Side-chain replacements in a nanobody against an Smr domain-containing protein

The target was an Smr domain-containing protein from Erysipelotrichales: MLNEIDIHGYTVAEAKQQLDRYLDQLPLSIHEITVIHGFQRGTVLQQFVRKNYRHPRLVRTMLSMNKGQTTLLLK

The starting nanobody, numbered sequentially along the chain, was: QVQLVESGGGLVQAGGSLRLSCAASGFVFSVYDMGWYRQAPGKEREFVAAISGGRGNTYYADSVKGRFTISRDNAKNTVYLQMNSLKPEDTAVYYCAVGPRISPNYPSGKAYWGQGTQVTVSS

Backbone model:
Amino acid sequence: MLNEIDIHGYTVAEAKQQLDRYLDQLPLSIHEITVIHGFQRGTVLQQFVRKNYRHPRLVRTMLSMNKGQTTLLLK
Amino acid sequence: QVQLVESGGGLVQAGGSLRLSCAASGFVFSVYDMGWYRQAPGKEREFVAAISGGRGNTYYADSVKGRFTISRDNAKNTVYLQMNSLKPEDTAVYYCAVGPRISPNYPSGKAYWGQGTQVTVSS
């Protein structure tokens, strides 16, 4: 099952758009996804995903041992 | 489950054209990168073209640049490869691929693959 979305290299505005598009269309039976955001160009996308991103389906973010990705738990 | 079904292959004379299609299902099509790879007999599978999700950026192997065009139709969940000015060396099985990131610089280790469509270019 494809449950990963890769947003590395995007601006924050592009990342928000892609995440919204993904979560708006993702089947309600999927309750967990992985966001690949990287950290090589600083932590801007990591911080956005972990601290600032909001969506009606988002319950919470879970930190990963991999600094370049974050898990989203979904309703 | 992810499903990719290629079509449009066949036999064509050198200098001719073909359009390949790949119908996709089982995932959120519009946000994933789509690509085409090919494999000739006795050779390793090689990158041909990719089109990103989101931005729709396109990438091509040097050997096909200027002759092949990749495109996608998010409403139909379909990716296309328009192949013009075909050469005998383009003969191969062409595979559609999907992944979180497909590009010339990343191996396709986590990609999902179609079963392929044969393209044969006669001289």
């Amino acid at each position: 099952m494809l449950n990963e979305i890769d947003i590395h290299g995007y601006t924050v505005a592009e990342a928000k758009q892609q995440l919204d598009r993904y979560l708006d269309q993702l089947p309600l039976s999927i309750h967990e996804i992985t966001v690949i955001h990287g950290f090589q160009r600083g932590t801007v996308l990591q911080q956005f995903v972990r601290k600032n991103y909001r969506h009606p389906r988002l319950v919470r973010t879970m930190l990963s041992m991999n600094k370049g990705q974050t898990t989203l738990l979904l309703k | 489950q992810v499903q990719l079904v290629e079509s449009g292959g066949g036999l064509v004379q050198a200098g001719g054209s073909l359009r390949l299609s790949c119908a996709a299902s089982g995932f959120v099509f519009s946000v994933y990168d789509m690509g085409w790879y090919r494999q000739a007999p006795g050779k390793e599978r090689e990158f041909v073209a990719a089109i990103s999700g989101g931005r729709g950026n396109t990438y091509y192997a040097d050997s096909v640049k200027g002759r092949f065009t990749i495109s996608r139709d998010n409403a139909k969940n379909t990716v296309y490869l328009q192949m013009n000015s075909l050469k005998p060396e383009d003969t191969a099985v062409y595979y559609c691929a999907v992944g979180p990131r497909i590009s010339p610089n990343y191996p396709s280790g986590k990609a999902y693959w179609g079963q392929g469509t044969q393209v044969t270019v006669s001289s």

All structures and binding effects here are model predictions, so experiments might show something different.

Given p.Phe27Gly, p.Val28Ala, p.Gly53Ser and p.Lys110Arg, the first variant was expected to bind less well than the starting design, which remained the reference. In the binder's CDR1, Phe27 had rested against target Leu2, and Val28 against target Tyr22, Gln25 and Leu26. Shrinking both plausibly removed hydrophobic packing, but the variant could not be placed reliably and no replacement was isolated.

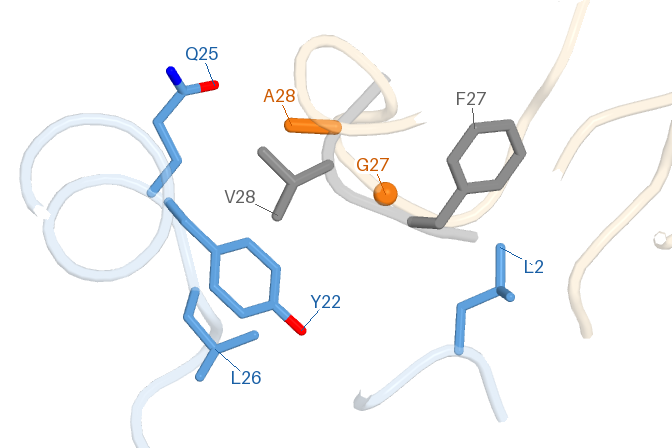
Replacements p.Val28Ala and p.Phe27Gly (old side chains gray, new ones orange) with target Leu2, Tyr22, Gln25 and Leu26 (blue). Throughout, dashed lines are the polar contacts of just the one model drawn; the text follows the consensus of the predictions, so the two can differ.

In terms of predicted binding, combining p.Ser30Asp, p.Gly54Asn, p.Asn57Ser and p.Ala111Val was an improvement, and this variant became the reference. Where binder Ser30 had only grazed the target, Asp30 formed a salt bridge and a backbone hydrogen bond with Arg21, and a hydrogen bond with Gln25. Binder Asn54 settled against target Tyr10 and Gln18, and binder Lys110 gained a backbone hydrogen bond to target Glu4. Positions 57 and 111 made no lasting contact, so 30 and 54 seemed the likelier contributors, though neither was tested alone.

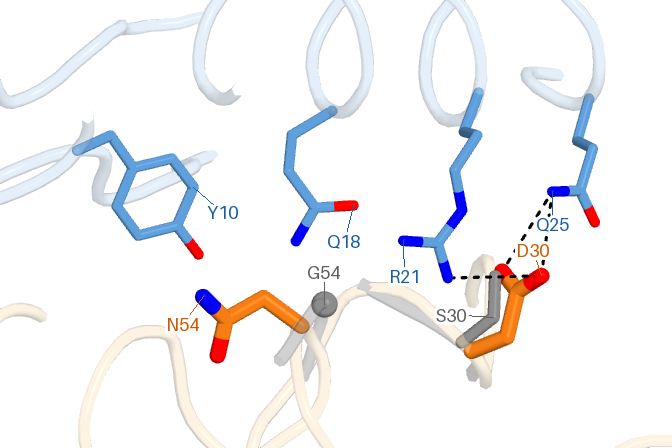
Replacements p.Ser30Asp and p.Gly54Asn with target Tyr10, Gln18, Arg21 and Gln25.

Benchmarked against the reference, the variant with p.Asp30Ser, p.Tyr32Asn, p.Asn54Gly and p.Asn105Gly ranked far lower for predicted binding. Besides reverting positions 30 and 54, it removed binder Tyr32, which had lain against target Leu2, Glu4 and Tyr22 and hydrogen-bonded to the latter two. Asparagine was probably too small to stand in, but no dependable pose emerged and the blame could not be divided.

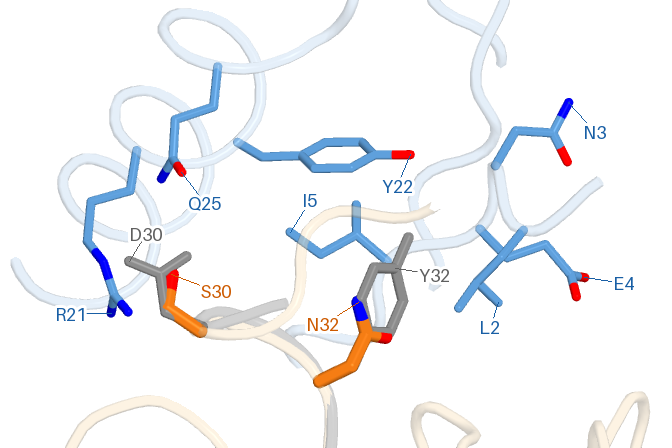
Replacements p.Tyr32Asn and p.Asp30Ser with target Leu2, Glu4, Arg21 and Tyr22.

Adding p.Phe27Tyr, p.Gly53Asp, p.Pro100Thr and p.Tyr112Pro was predicted to make binding much weaker. Binder Phe27 and Tyr112 had covered target Leu2, while Pro100 had met target Glu4 and Asp6. Moving prolines out of and into CDR3 may have reshaped that loop, although the variant's placement was too uncertain to tell.

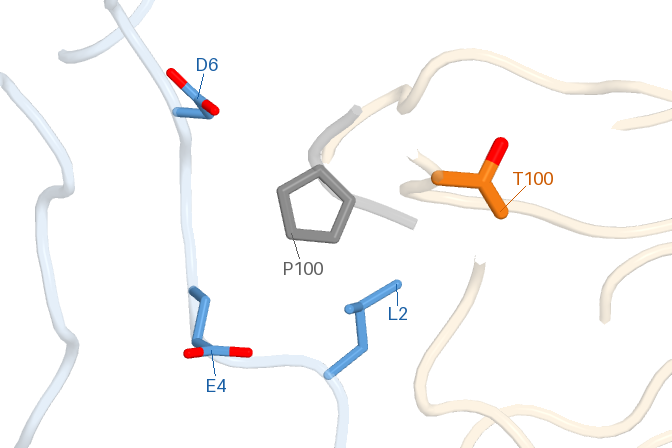
Replacement p.Pro100Thr with target Leu2, Glu4 and Asp6.

The prediction for p.Ile102Leu was enhanced affinity, and the replacement joined the reference. Neither isoleucine nor leucine at this CDR3 position touched the target consistently, so the contacts did not explain the gain.

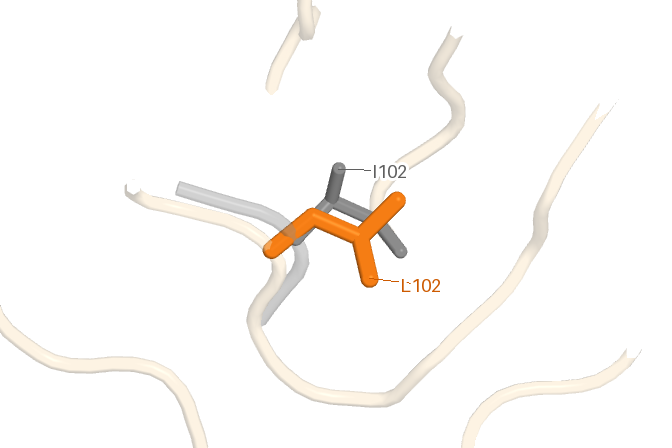
Replacement p.Ile102Leu in the binder.

What p.Gly109Ser did, basically, was reduce predicted binding, so it was dropped. Binder Gly109 had only brushed target Glu4 and Ile36, and serine made no stable contact. Its neighbors suffered, however: Pro100 and Lys110 let go of target Glu4, and Ser108 lost its hydrogen bond to target Asp6. Glycine may have allowed a backbone shape that positioned them.

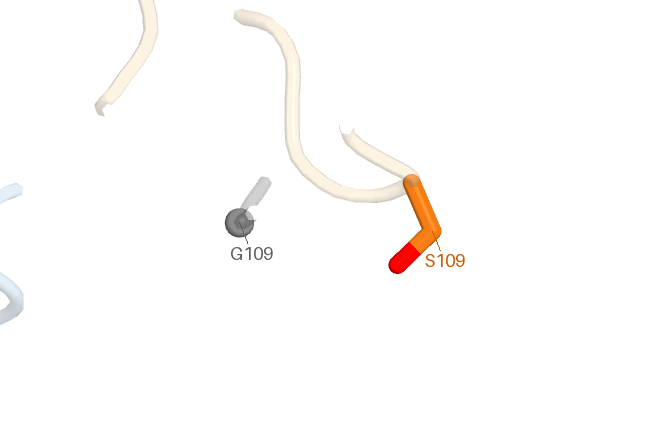
Replacement p.Gly109Ser in the binder.

Given p.Ser108Ala, the variant was expected to fall short of the reference in binding. Alanine lacked the hydroxyl through which binder Ser108 had presumably hydrogen-bonded to target Asp6, and it found no lasting contact. The backbone bond from binder Lys110 to target Glu4 also disappeared, suggesting that the serine steadied this stretch of CDR3.

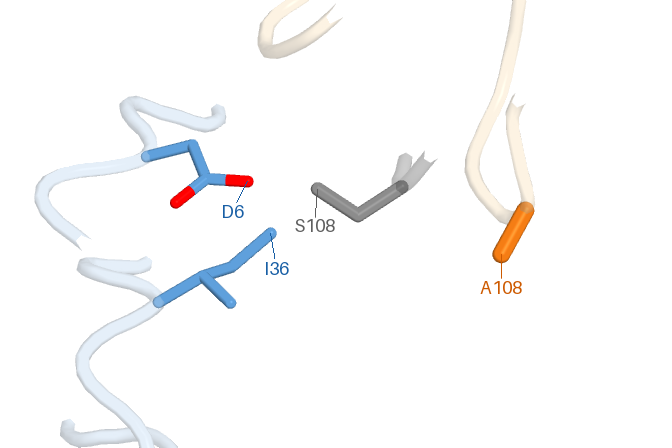
Replacement p.Ser108Ala with target Asp6 and Ile36.

In terms of modelled binding, the set of p.Phe27Ile, p.Pro100Phe, p.Arg101Lys and p.Tyr112Val was a large step backward. It removed the binder's Phe27 and Tyr112 rings from target Leu2 and added bulk where Pro100 had met target Glu4. It also replaced Arg101, which had paired with target Asp6 and bonded to the His8 backbone. Lysine kept the charge but not the hydrogen-bonding geometry. No trustworthy pose resulted, and any of these changes could have been responsible.

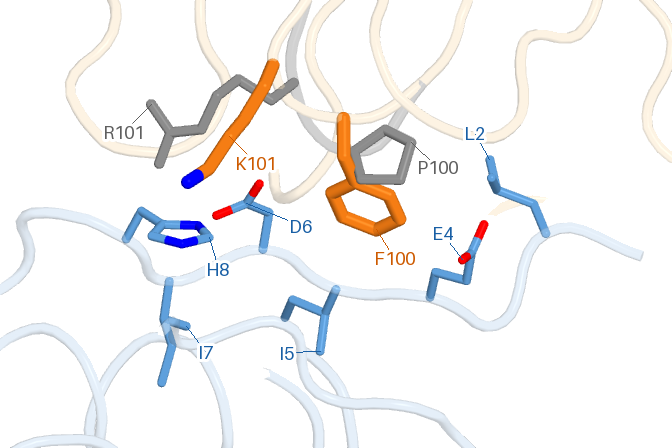
Replacements p.Arg101Lys and p.Pro100Phe with target Glu4, Asp6 and His8.

Compared with the reference, the p.Val31Leu variant ranked far higher for predicted binding and took its place. Binder Val31 had contacted target Ile5, Arg21 and Tyr22, whereas the longer leucine reached Tyr22, Gln25 and Leu26, around the end of a helix. Binder Val28 moved off that patch onto target Pro27, Asn54 gained a hydrogen bond to target Gln18, and Ser108 gained packing with target Ile36. Leucine apparently fitted this largely hydrophobic surface better and let the other loops settle.

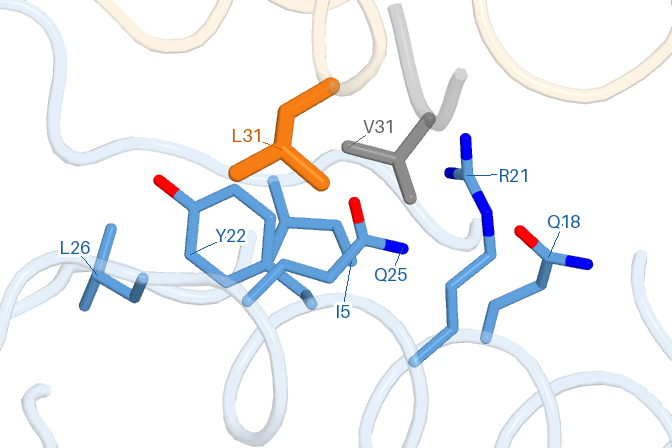
Replacement p.Val31Leu with target Ile5, Arg21, Tyr22, Gln25 and Leu26.

Adding p.Ser108Gly to this reference was expected to weaken binding greatly. Without a side chain, the position lost both the hydrogen bond to target Asp6 and the packing with Ile36. The whole binder shifted, with Val28 leaving target Pro27 and Leu31 leaving target Gln25, as though the serine had been an anchor.

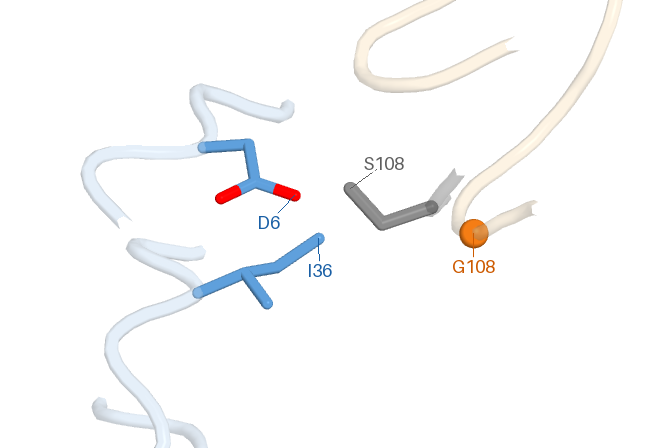
Replacement p.Ser108Gly with target Asp6 and Ile36.

For p.Asn54Tyr, p.Arg55Ile, p.Pro100Ile and p.Tyr112Ile together, the prediction was sharply reduced affinity. Binder Asn54 had hydrogen-bonded to target Tyr10 and Gln18, while Arg55 was by then peripheral. Pro100 and Tyr112 had held the target's N-terminal segment. The more hydrophobic replacements probably sacrificed polar bonds and fit, but there was no credible pose from which to separate their effects.

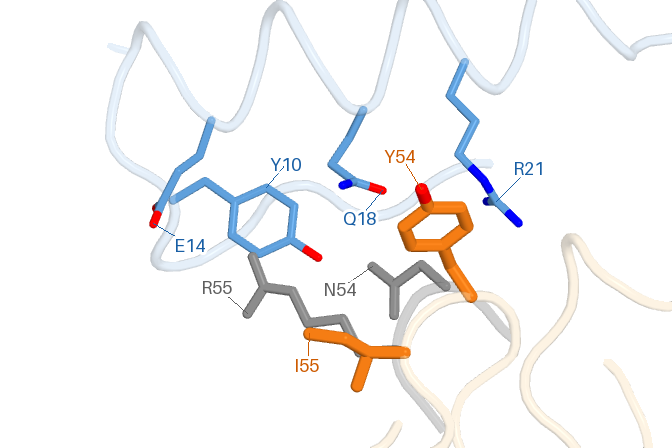
Replacements p.Asn54Tyr and p.Arg55Ile with target Tyr10, Glu14 and Gln18.

What p.Pro107Ile did, in essence, was leave predicted binding about as it was, so the reference kept its proline. Neither residue engaged the target steadily. Binder Tyr106 gained a hydrogen bond to target Asp6 and Ser108 pressed against the same residue, but the extra contacts brought no clear benefit.

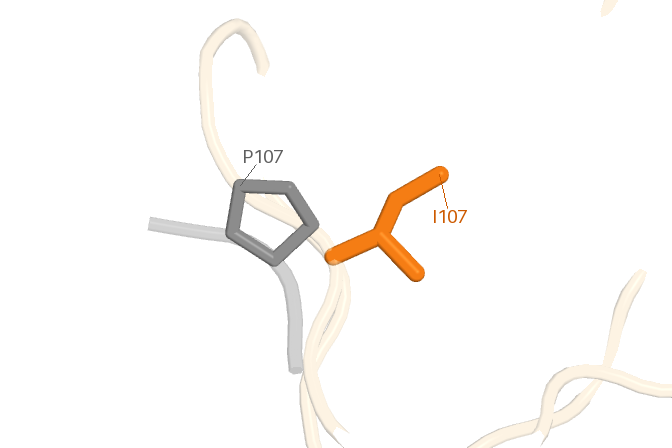
Replacement p.Pro107Ile in the binder.

Given p.Arg101Pro, the variant was expected to fall far below the reference in binding. Proline could reproduce neither the arginine's salt bridge with target Asp6 nor its reach to the His8 backbone, and the binder no longer had a well-defined position. This pointed to Arg101 as an anchor, although proline might also have distorted CDR3.

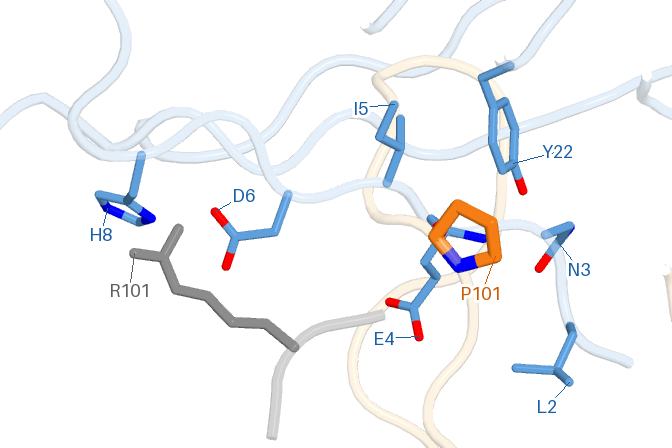
Replacement p.Arg101Pro with target Glu4, Asp6 and His8.

In terms of computed binding, p.Tyr112Phe was a major setback. The binder's ring still lay against target Met1 and Leu2, but the hydrogen bond to the Met1 backbone vanished with the hydroxyl. CDR1 also rearranged, with Val28 losing target Pro27 and Leu31 losing target Gln25. The hydroxyl therefore seemed to help align the wider interface.

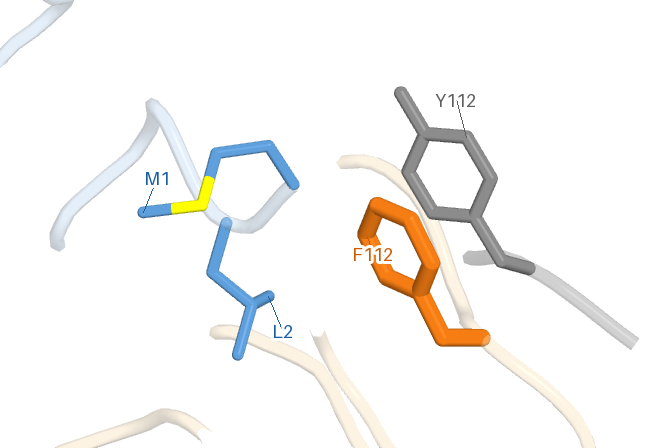
Replacement p.Tyr112Phe with target Met1 and Leu2.

Set against the reference, the p.Leu31Tyr variant ranked much lower for predicted binding. Tyrosine kept contact with target Tyr22 and added packing and a hydrogen bond with Arg21, but gave up Gln25 and Leu26. Valine had missed those same residues, which suggested that leucine's advantage lay in reaching them and that further bulk was no help.

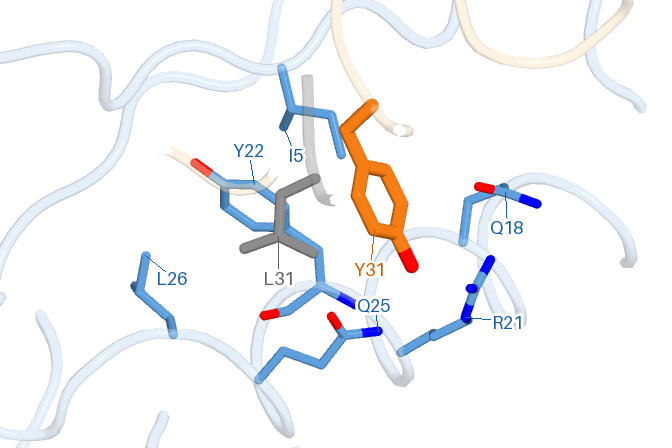
Replacement p.Leu31Tyr with target Arg21, Tyr22, Gln25 and Leu26.

Putting p.Ser108Asn into the binder was predicted to make binding far weaker. Asparagine still touched target Ile36 but, although polar, made no hydrogen bond to Asp6, perhaps because its donor sat too far out. Binder Asp30 regained a salt bridge with target Arg21 while losing its backbone bond there, as it had with p.Ser108Gly and p.Tyr112Phe. That salt bridge was thus no sign of a better design.

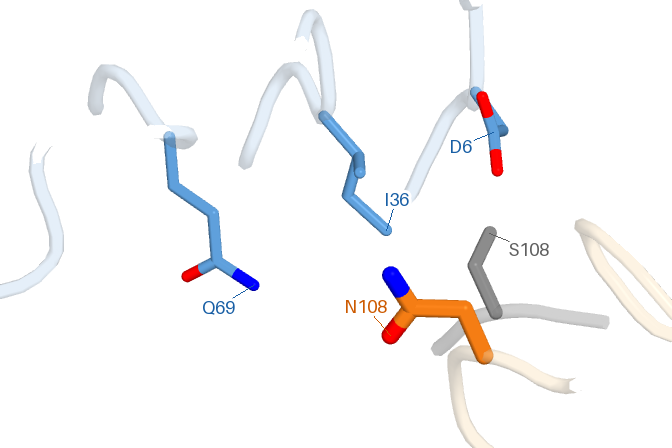
Replacement p.Ser108Asn with target Asp6, Ile36 and Gln69.

The prediction for p.Lys110Gly was a steep loss of affinity. Binder Lys110 had bonded to target Glu4 through the backbone, which glycine could in principle also do, yet the variant found no convincing placement. Added flexibility may have unsettled the loop, but the contacts alone did not explain it.

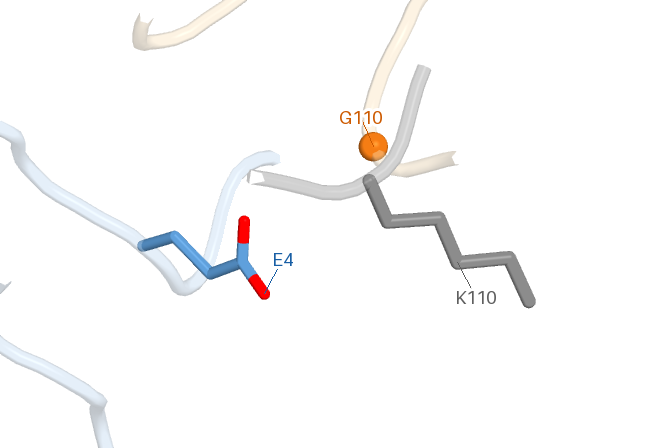
Replacement p.Lys110Gly with target Glu4.

What p.Ser108Trp did was cut predicted binding severely. The indole lay against target Asp6 and His8, but the hydrogen bond to Asp6 and the packing with Ile36 were gone. Alanine, glycine and asparagine had also lost that hydrogen bond, making it the likeliest reason for the preference for serine.

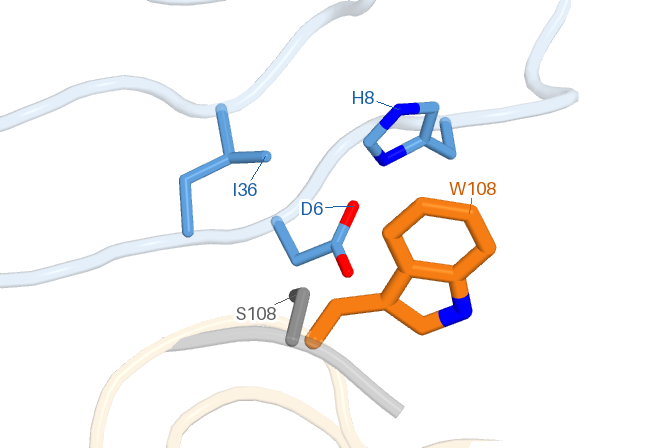
Replacement p.Ser108Trp with target Asp6, His8 and Ile36.

The best design overall carried p.Ser30Asp, p.Val31Leu, p.Gly54Asn, p.Asn57Ser, p.Ile102Leu and p.Ala111Val. It had a confidently modelled interface and was predicted to bind far better than the start. Its sequence was: QVQLVESGGGLVQAGGSLRLSCAASGFVFDLYDMGWYRQAPGKEREFVAAISGNRGSTYYADSVKGRFTISRDNAKNTVYLQMNSLKPEDTAVYYCAVGPRLSPNYPSGKVYWGQGTQVTVSS

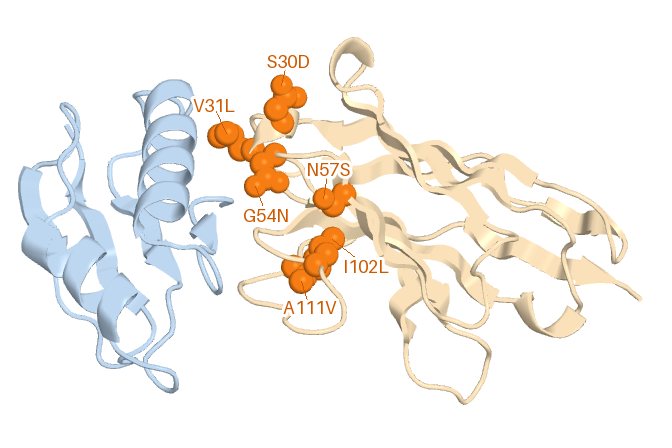
The final complex, with the target pale blue, the binder pale orange and side chains that differ from the start as orange spheres.

Along the target's N-terminal segment, the predictions favored hydrophobic cover combined with precise polar contacts. Binder Val2, Phe27, Tyr32, Val98 and Tyr112 surrounded target Leu2, and position 112 needed tyrosine's hydroxyl as well. Target Asp6 was best met by a positive Arg101 and a small, hydrogen-bonding Ser108, while binder Pro100 and the Lys110 backbone held target Glu4.

At the target's helix, they favored a medium aliphatic side chain, binder Leu31, on Tyr22, Gln25 and Leu26. Polar Asp30 and Asn54 bonded to target Arg21, Tyr10 and Gln18, though their support came only from combined replacements. Binder Leu102 was preferred for no visible reason. The predictions argued against tyrosine at 31, proline at 101, every alternative tried at 108, serine at 109, glycine at 110 and phenylalanine at 112.